# Shaping a nanobody to a loop and its neighboring strands on an AraC family regulator

This site asks a binder to cover aromatic and aliphatic side chains while satisfying the hydroxyls and backbone groups interspersed among them. It consists of a loop and neighboring strands on an AraC family transcriptional regulator from Novosphingobium. All structures here are models, and every effect on binding is predicted from them rather than measured.

Target sequence, possibly a single domain: MFRDAPRASRPARHHRTAGERLWHALSALAGARAILVSQRETPWASVTFSGARHSFTLRFDEAEAIEDGEHLIAVLPDHPFHIPGHLVADASVARADHTLLPAPRLELDIDILLLEAS

Starting nanobody: QVQLQESGGGLVQAGGSLRLSCAASGFISGITYRGWYRQAPGKEREFVAAIFSKGITYYADSVKGRFTISRDNAKNTVYLQMNSLKPEDTAVYYCAAFVPTGYSAIAYWGQGTQVTVSS

The predicted pose of the binder on its target:
């Protein structure tokens, strides 16, 4: 099995954006059964702060996944996100749609305001 | 529409304390953060402190350790406790509430309350 072979060059590394770090944190909280339907980033500023509003639409199909989504609704507002160099100023569920037919489904719109901290 | 009313300003000697209040009325939903700003004569309005909807606070460097922003959600009121006041803190203090819209926040401002710190 082991043979002397030239070492493969290391793959180039992409520096993660704050939005990518935010999605990784949110997806860990939502669980593996969450389906990302869409993600949108809208620039946002006030007289003092700048950053973006991150909008996620997540879907949870069937009973076990729906329980994950209901848990996310409960914990999201108080969840302590830690995104380097940034402040998670707000995290909320903007829409929660339960659909029973043709099969049980929960869909969530989640808005997170991510501001640069300096 | 949000209406904001400050109170608690006045004249105080250096080293003293004041507590400002900012009561909000009207439609309060959607406020991202509330804050305090101040404007001294001949100067631009400057940031003092903010409290975000999640309760996180943020301060200008010039007031850290001396000023504390807090809130009472049942009263829709934000406070600024100002300790160890200095003459350079003399200004009109404005409270503000920021509501998200599109690319920016809509800002609602109070009418201001005068704080004067004498030597």
């Amino acid at each position: 099995m082991f043979r002397d072979a030239p070492r493969a060059s290391r793959p180039a590394r992409h520096h993660r954006t704050a939005g990518e770090r935010l999605w990784h944190a949110l997806s860990a909280l939502a669980g593996a059964r969450a389906i990302l339907v869409s993600q949108r980033e809208t620039p946002w500023a006030s007289v003092t702060f700048s950053g973006a509003r991150h909008s996620f639409t997540l879907r949870f199909d069937e009973a076990e996944a729906i329980e994950d989504g209901e848990h996310l609704i409960a914990v999201l507002p108080d969840h302590p996100f830690h995104i380097p160099g940034h402040l998670v100023a707000d995290a909320s569920v903007a829409r929660a749609d339960h659909t029973l037919l043709p099969a049980p489904r929960l869909e969530l719109d989640i808005d997170i305001l991510l501001l640069e901290a300096s | 529409q949000v209406q904001l009313q400050e109170s608690g300003g006045g004249l105080v000697q250096a080293g003293g304390s004041l507590r400002l209040s900012c009561a909000a009325s009207g439609f309060i939903s959607g406020i991202t953060y509330r804050g305090w700003y101040r404007q001294a004569p001949g100067k631009e309005r400057e940031f003092v402190a903010a409290i975000f909807s999640k309760g996180i606070t943020y301060y200008a460097d010039s007031v850290k350790g001396r000023f504390t922003i807090s809130r009472d959600n049942a009263k829709n009121t934000v406070y600024l406790q100002m300790n160890s006041l200095k003459p350079e803190d003399t200004a009109v203090y404005y409270c503000a509430a920021f509501v998200p819209t599109g690319y920016s926040a809509i800002a609602y401002w109070g009418q201001g309350t005068q704080v004067t710190v004498s030597s």

Numbering is sequential along each chain and follows no antibody scheme. At the start, binder Tyr33, Tyr37, Phe47, Ala50 and Phe98 gather around the target loop from Ser46 to Phe49. The nanobody's CDR2 reaches the strand bearing target Leu87 and Ala89, while CDR3 runs alongside target Thr42 to Ala45. This design is the current lead until a mutant replaces it.

## 1. Y33F and Y103D

Binder Tyr33 hydrogen-bonds to target Ser46 and packs against Ser46 and Phe49. Binder Tyr103 rests on target Thr42 and Pro43 and pairs its backbone with Ala45. Replacing them with phenylalanine and aspartate gives a mutant predicted to bind more weakly. No reliable pose emerges, and this pair alone cannot separate the loss of one hydroxyl from the swap of a ring for a charge.

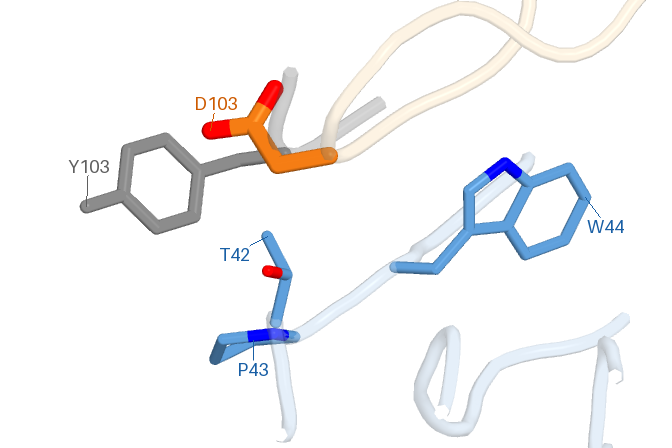
Y103D beside target Thr42, Pro43 and Trp44, with the old side chain gray, the new one orange and target residues blue. Only one of the repeated predictions is pictured each time, with dashes for its possible hydrogen bonds; the text follows the consensus of the predictions, so the two can differ.

## 2. F52L

Leucine replaces binder Phe52, which spans target Phe49, Leu87, Ala89 and Leu115. The predicted effect is negative. The mutant's placement is uncertain, but a smaller, branched side chain probably bridges the hydrophobic loop and strand residues less well than a flat ring.

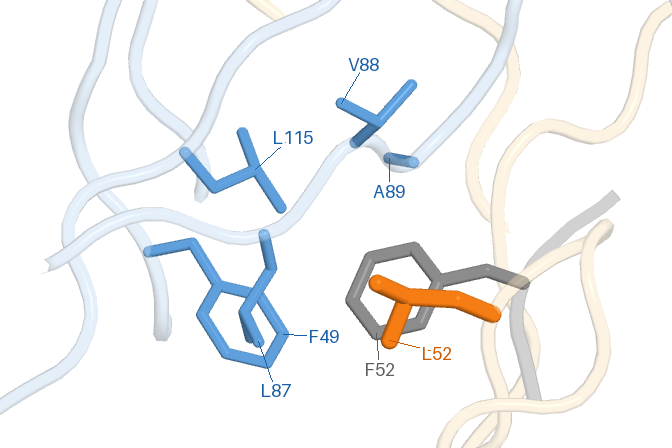
F52L among target Phe49, Leu87, Ala89 and Leu115.

## 3. G102Y

Binder Gly102 in CDR3, which only grazes target Thr42, Pro43, Trp44 and Arg53, becomes tyrosine. This mutant is predicted to bind far more tightly and becomes the current lead.

Tyr102 packs against target Thr42 and Arg53, hydrogen-bonds to Arg40 and Thr42, and bonds to Arg53 through its backbone. Nearby, the backbones of binder Thr101 and Ser104 gain bonds to target Trp44, and that of Thr101 to Arg53 too. Some contacts go, including the backbone bond between binder Ala105 and target Ala45. The ring likely fills unused space and helps CDR3 settle against the target.

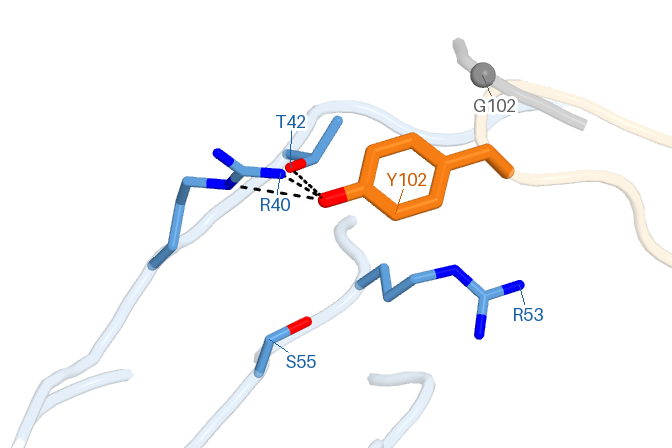
G102Y with target Arg40, Thr42, Arg53 and Ser55.

## 4. I56V

Binder Ile56 lies against target Leu87, and valine shortens it by one carbon. Predicted binding is about the same, so the current lead stays. Val56 still reaches Leu87, suggesting that the extra carbon contributes little.

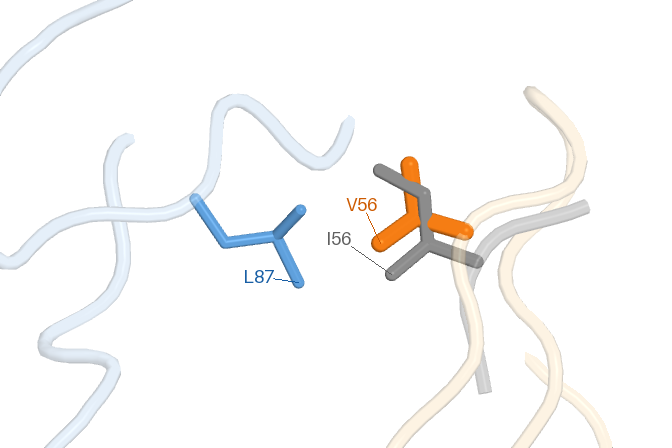
I56V next to target Leu87.

## 5. Y33M

Methionine takes the place of binder Tyr33, the partner of target Ser46 and Phe49. The mutant is expected to be a much weaker binder. It has no dependable pose, though a flexible thioether plausibly replaces neither the rigid ring nor its hydrogen bond to Ser46.

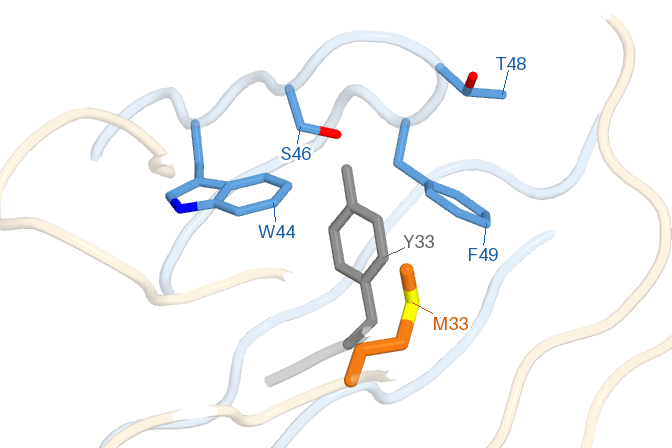
Y33M near target Trp44, Ser46, Thr48 and Phe49.

## 6. T101W

Binder Thr101 bonds through its backbone to target Trp44 and Arg53. With tryptophan here, the mutant scores below the current lead. Trp101 merely brushes those residues, binder Pro100 leaves target Trp44, and binder Tyr102 loses its bonds to target Arg40 and Thr42. Although binder Ala105 regains contacts, the bulky indole seems to unsettle CDR3 without finding a surface of its own.

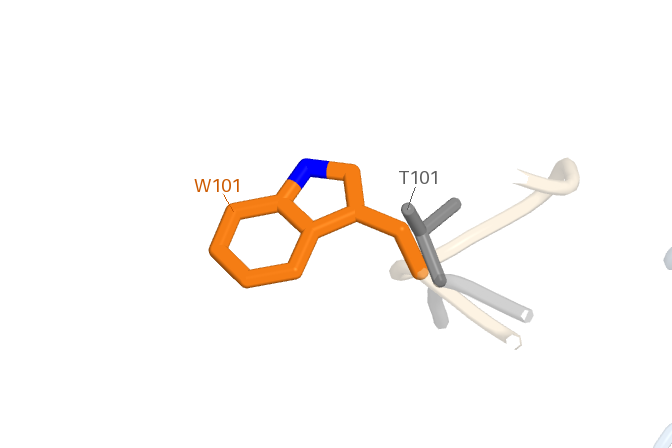
T101W, with no target residue close enough to be drawn.

## 7. A105M

This edit lengthens binder Ala105, which sits against target Trp44. The predicted effect is strongly negative. Met105 touches both Trp44 and Ser46 of the target, but hydrogen bonds from binder Thr101 to target Trp44 and from binder Tyr102 to target Thr42 disappear. The longer chain may wedge CDR3 out of position, costing more than its added packing returns.

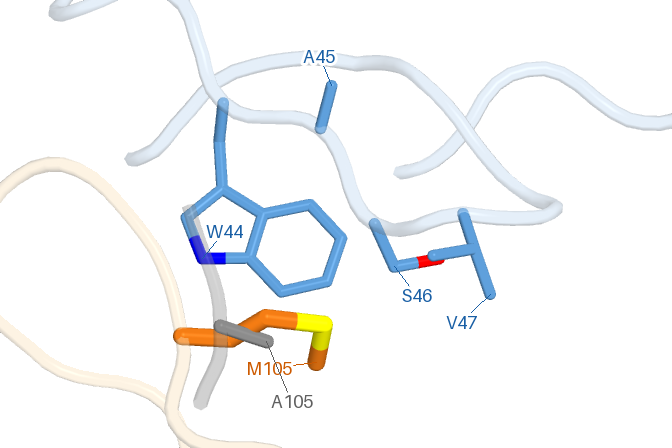
A105M alongside target Trp44, Ala45, Ser46 and Val47.

## 8. Y33D

Aspartate replaces binder Tyr33 at its contact with target Ser46 and Phe49. The mutant is predicted to bind far more weakly and cannot be placed with confidence. Aspartate can accept hydrogen bonds, but it is probably too short here, and burying a charge beside Phe49 would be costly.

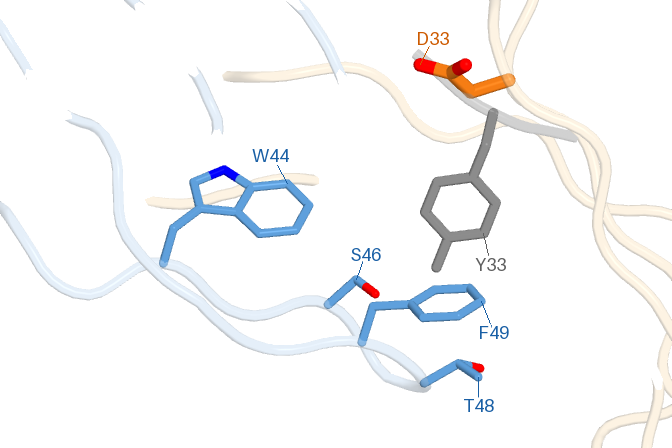
Y33D laid onto the current lead's pose, with target Trp44, Ser46, Thr48 and Phe49.

## 9. Y58F and S104Y

Binder Tyr58, against target Phe49 and Ala117, loses its hydroxyl. Binder Ser104, which bonds to the backbone of target Ala45 and through its own backbone to Trp44, becomes tyrosine. Together the edits score far below the current lead.

Phe58 still packs, now against target Phe49, Leu87 and Leu115, whereas Tyr104 hardly reaches Ala45. Binder Pro100 and Thr101 lose contacts with target Trp44, and binder Phe52 leaves target Leu87. Losing the small polar serine is a plausible cause, but neither edit is isolated.

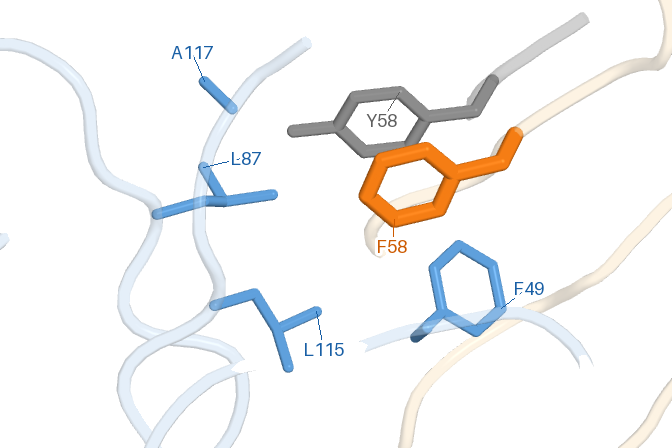
Y58F with target Phe49, Leu87, Leu115 and Ala117.

## 10. Y103L

Binder Tyr103 now rests on target Thr42 and pairs its backbone with Ala45. The leucine mutant is expected to be a weaker binder. The backbone bond survives and the Thr42 packing goes, although the contacts do not establish whether that loss or something particular to leucine is responsible.

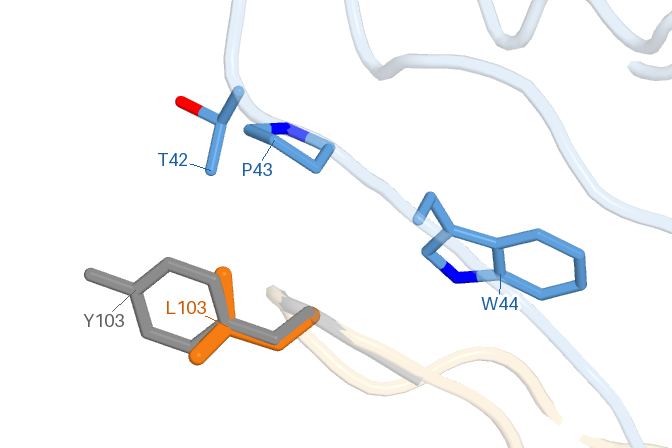
Y103L beside target Thr42, Pro43 and Trp44.

## 11. Y33I

Isoleucine is substituted for binder Tyr33, whose ring meets target Ser46 and Phe49. This mutant scores far below the current lead, with no trustworthy pose. Hydrophobicity alone appears insufficient, since a branched aliphatic chain offers neither a flat face nor a hydroxyl.

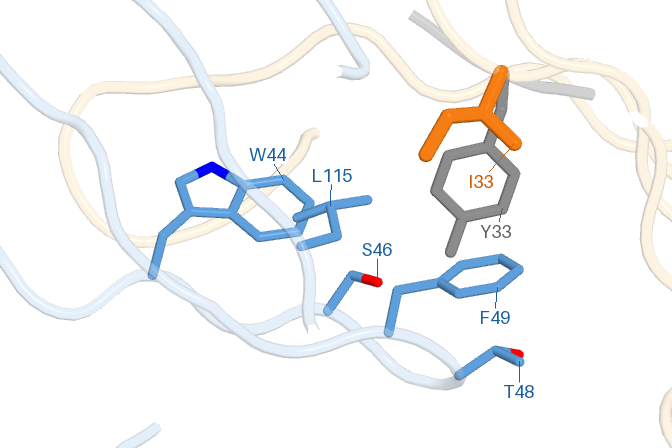
Y33I near target Trp44, Ser46, Phe49 and Leu115.

## 12. K54L and T101Y

Binder Lys54, loosely near target Pro77, His79, Val88 and Ala89, becomes leucine. Binder Thr101, whose backbone bonds to target Trp44 and Arg53, becomes tyrosine. Much weaker binding is predicted.

Leu54 packs along target Val88, Ala89 and Asp90, but Tyr101 makes no lasting contact, and binder Pro100 again leaves target Trp44. The resemblance to T101W suggests that a large ring at 101 disturbs CDR3, though K54L may share the cost.

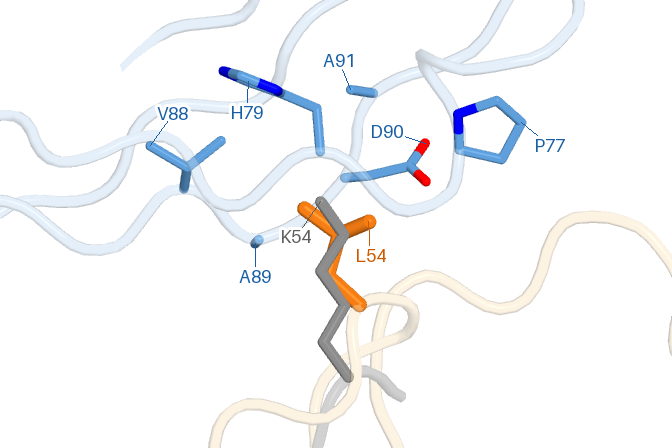
K54L with target Pro77, His79, Val88, Ala89 and Asp90.

## 13. T32L

Binder Thr32 in CDR1 only skims target Ala89 and Leu113. With leucine in its place, the mutant is expected to be a far stronger binder, and it becomes the current lead, keeping G102Y.

Leu32 packs against target Trp44, Ala89 and Leu113, probably filling a hydrophobic recess that the shorter, polar threonine leaves open. Binder Lys54 also settles onto target Ala89. The gain comes despite losing the contact of binder Pro100 with target Trp44 and the bond from binder Tyr102 to target Arg40.

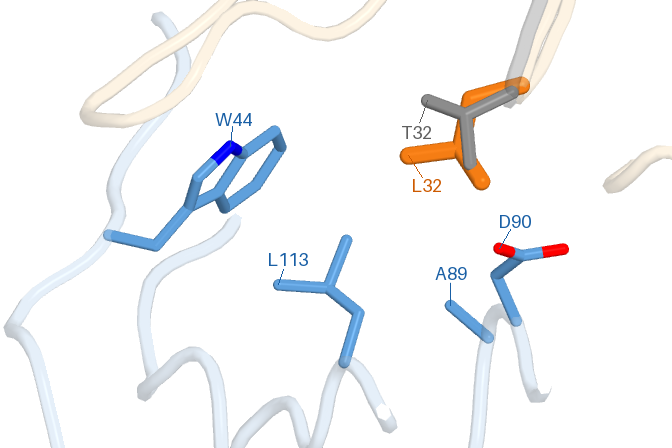
T32L among target Trp44, Ala89, Asp90 and Leu113.

## 14. Y103D

Aspartate replaces binder Tyr103, which touches target Thr42 and shares a backbone bond with Ala45. The mutant scores about level with the current lead and is not carried forward. Thr42 packing goes, the backbone bond remains, and binder Tyr102 regains its bond to target Arg40.

The ring therefore seems dispensable here, and leucine's poorer result may reflect its nonpolar character or the earlier background. This also casts suspicion on Y33F in the first mutant, although that background differs too.

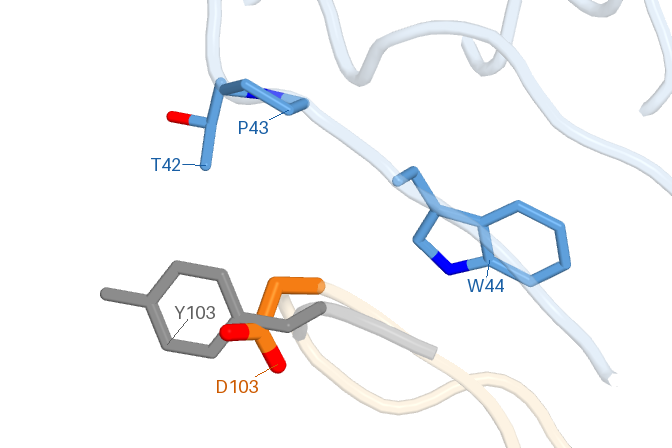
Y103D with target Thr42, Pro43 and Trp44.

## 15. Y58N

Binder Tyr58, now against target Phe49, Leu87 and Ala117, becomes asparagine. The predicted effect is roughly neutral, and the current lead stands. Asn58 keeps contact with Phe49 and Leu87, while binder Lys54 and Ile56 lose their packing. A large ring appears unnecessary at 58.

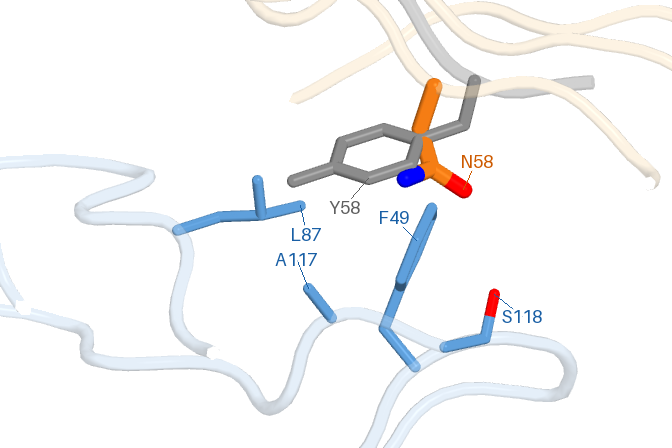
Y58N near target Phe49, Leu87, Ala117 and Ser118.

## 16. S53L

Leucine replaces binder Ser53, which has only a glancing contact with target Ala89. Predicted binding hardly changes, so serine stays. Leu53 finds no consistent partner and probably points away from the interface. Binder Leu32 loses target Leu113 and binder Lys54 loses target Ala89, at no evident cost.

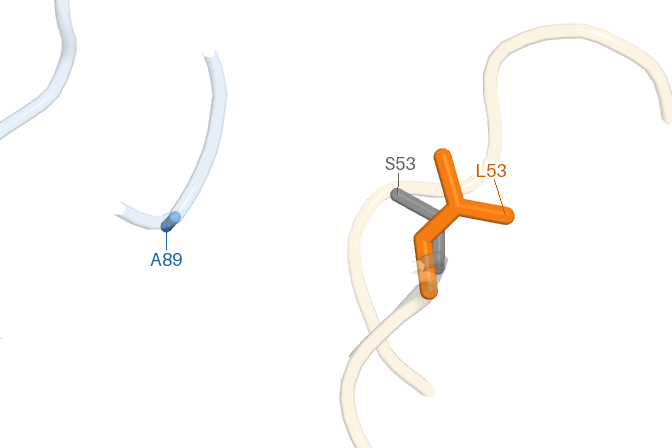
S53L next to target Ala89.

## 17. K54N and Y58V

Binder Lys54, resting on target Ala89, becomes asparagine, while binder Tyr58, against target Phe49, Leu87 and Ala117, becomes valine. The mutant is predicted to bind more tightly, and both edits enter the current lead.

Asn54 hydrogen-bonds to the backbone of target Val88 and Ala89, and Val58 retains only target Phe49. A short amide suits exposed strand backbone, which may explain the gain, but neither edit is tested alone.

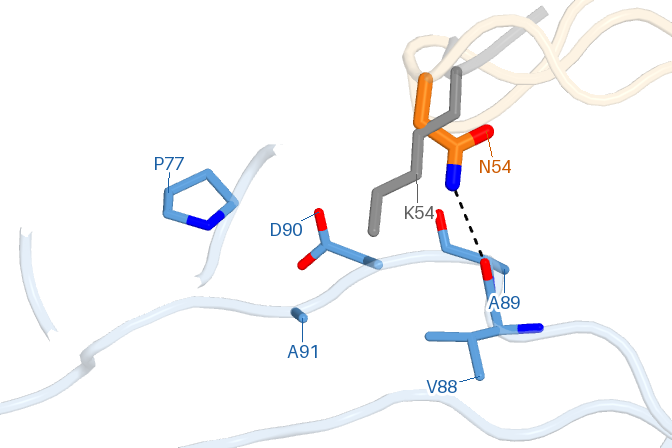
K54N with target Pro77, Val88, Ala89 and Asp90.

## The resulting design

The best design overall is mutant 17, carrying T32L, K54N, Y58V and G102Y. It has a confidently modeled interface and is predicted to bind far more tightly than the start.

Final sequence: QVQLQESGGGLVQAGGSLRLSCAASGFISGILYRGWYRQAPGKEREFVAAIFSNGITVYADSVKGRFTISRDNAKNTVYLQMNSLKPEDTAVYYCAAFVPTYYSAIAYWGQGTQVTVSS

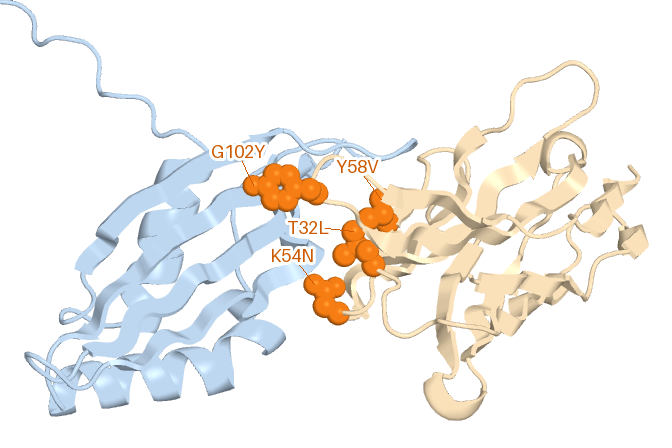
The whole final complex, with the target pale blue, the binder pale orange and side chains that differ from the start as orange spheres.

## What this target wants from a binder

The predictions favor an aromatic core around the target loop, with binder Tyr33 meeting target Ser46 and Phe49, and binder Phe52 linking that phenylalanine to the target's hydrophobic strands. Binder Tyr37, Phe47, Ala50 and Phe98 complete this surface but are untested.

The largest predicted gains come from giving barely engaged positions a side chain that reaches the target: leucine at binder 32 against target Trp44, Ala89 and Leu113, and tyrosine at binder 102 against target Thr42 and Arg53. That tyrosine's packing and backbone bond persist in the final model while its side-chain hydrogen bonds do not, so the ring may matter more than the hydroxyl.

Elsewhere on the binder, Asn54 and Val58 are favored as a pair. Position 53 tolerates leucine, 56 valine and 58 asparagine. Position 103 accepts aspartate, though leucine fares worse in an earlier background.

The predictions argue against aliphatic or acidic replacements for binder Tyr33, leucine at 52, and added bulk where CDR3 lies close to target Trp44 and Ala45. They favor keeping binder Thr101, Ala105 and probably Ser104 small, most likely so that the CDR3 backbone stays within hydrogen-bonding reach of the target.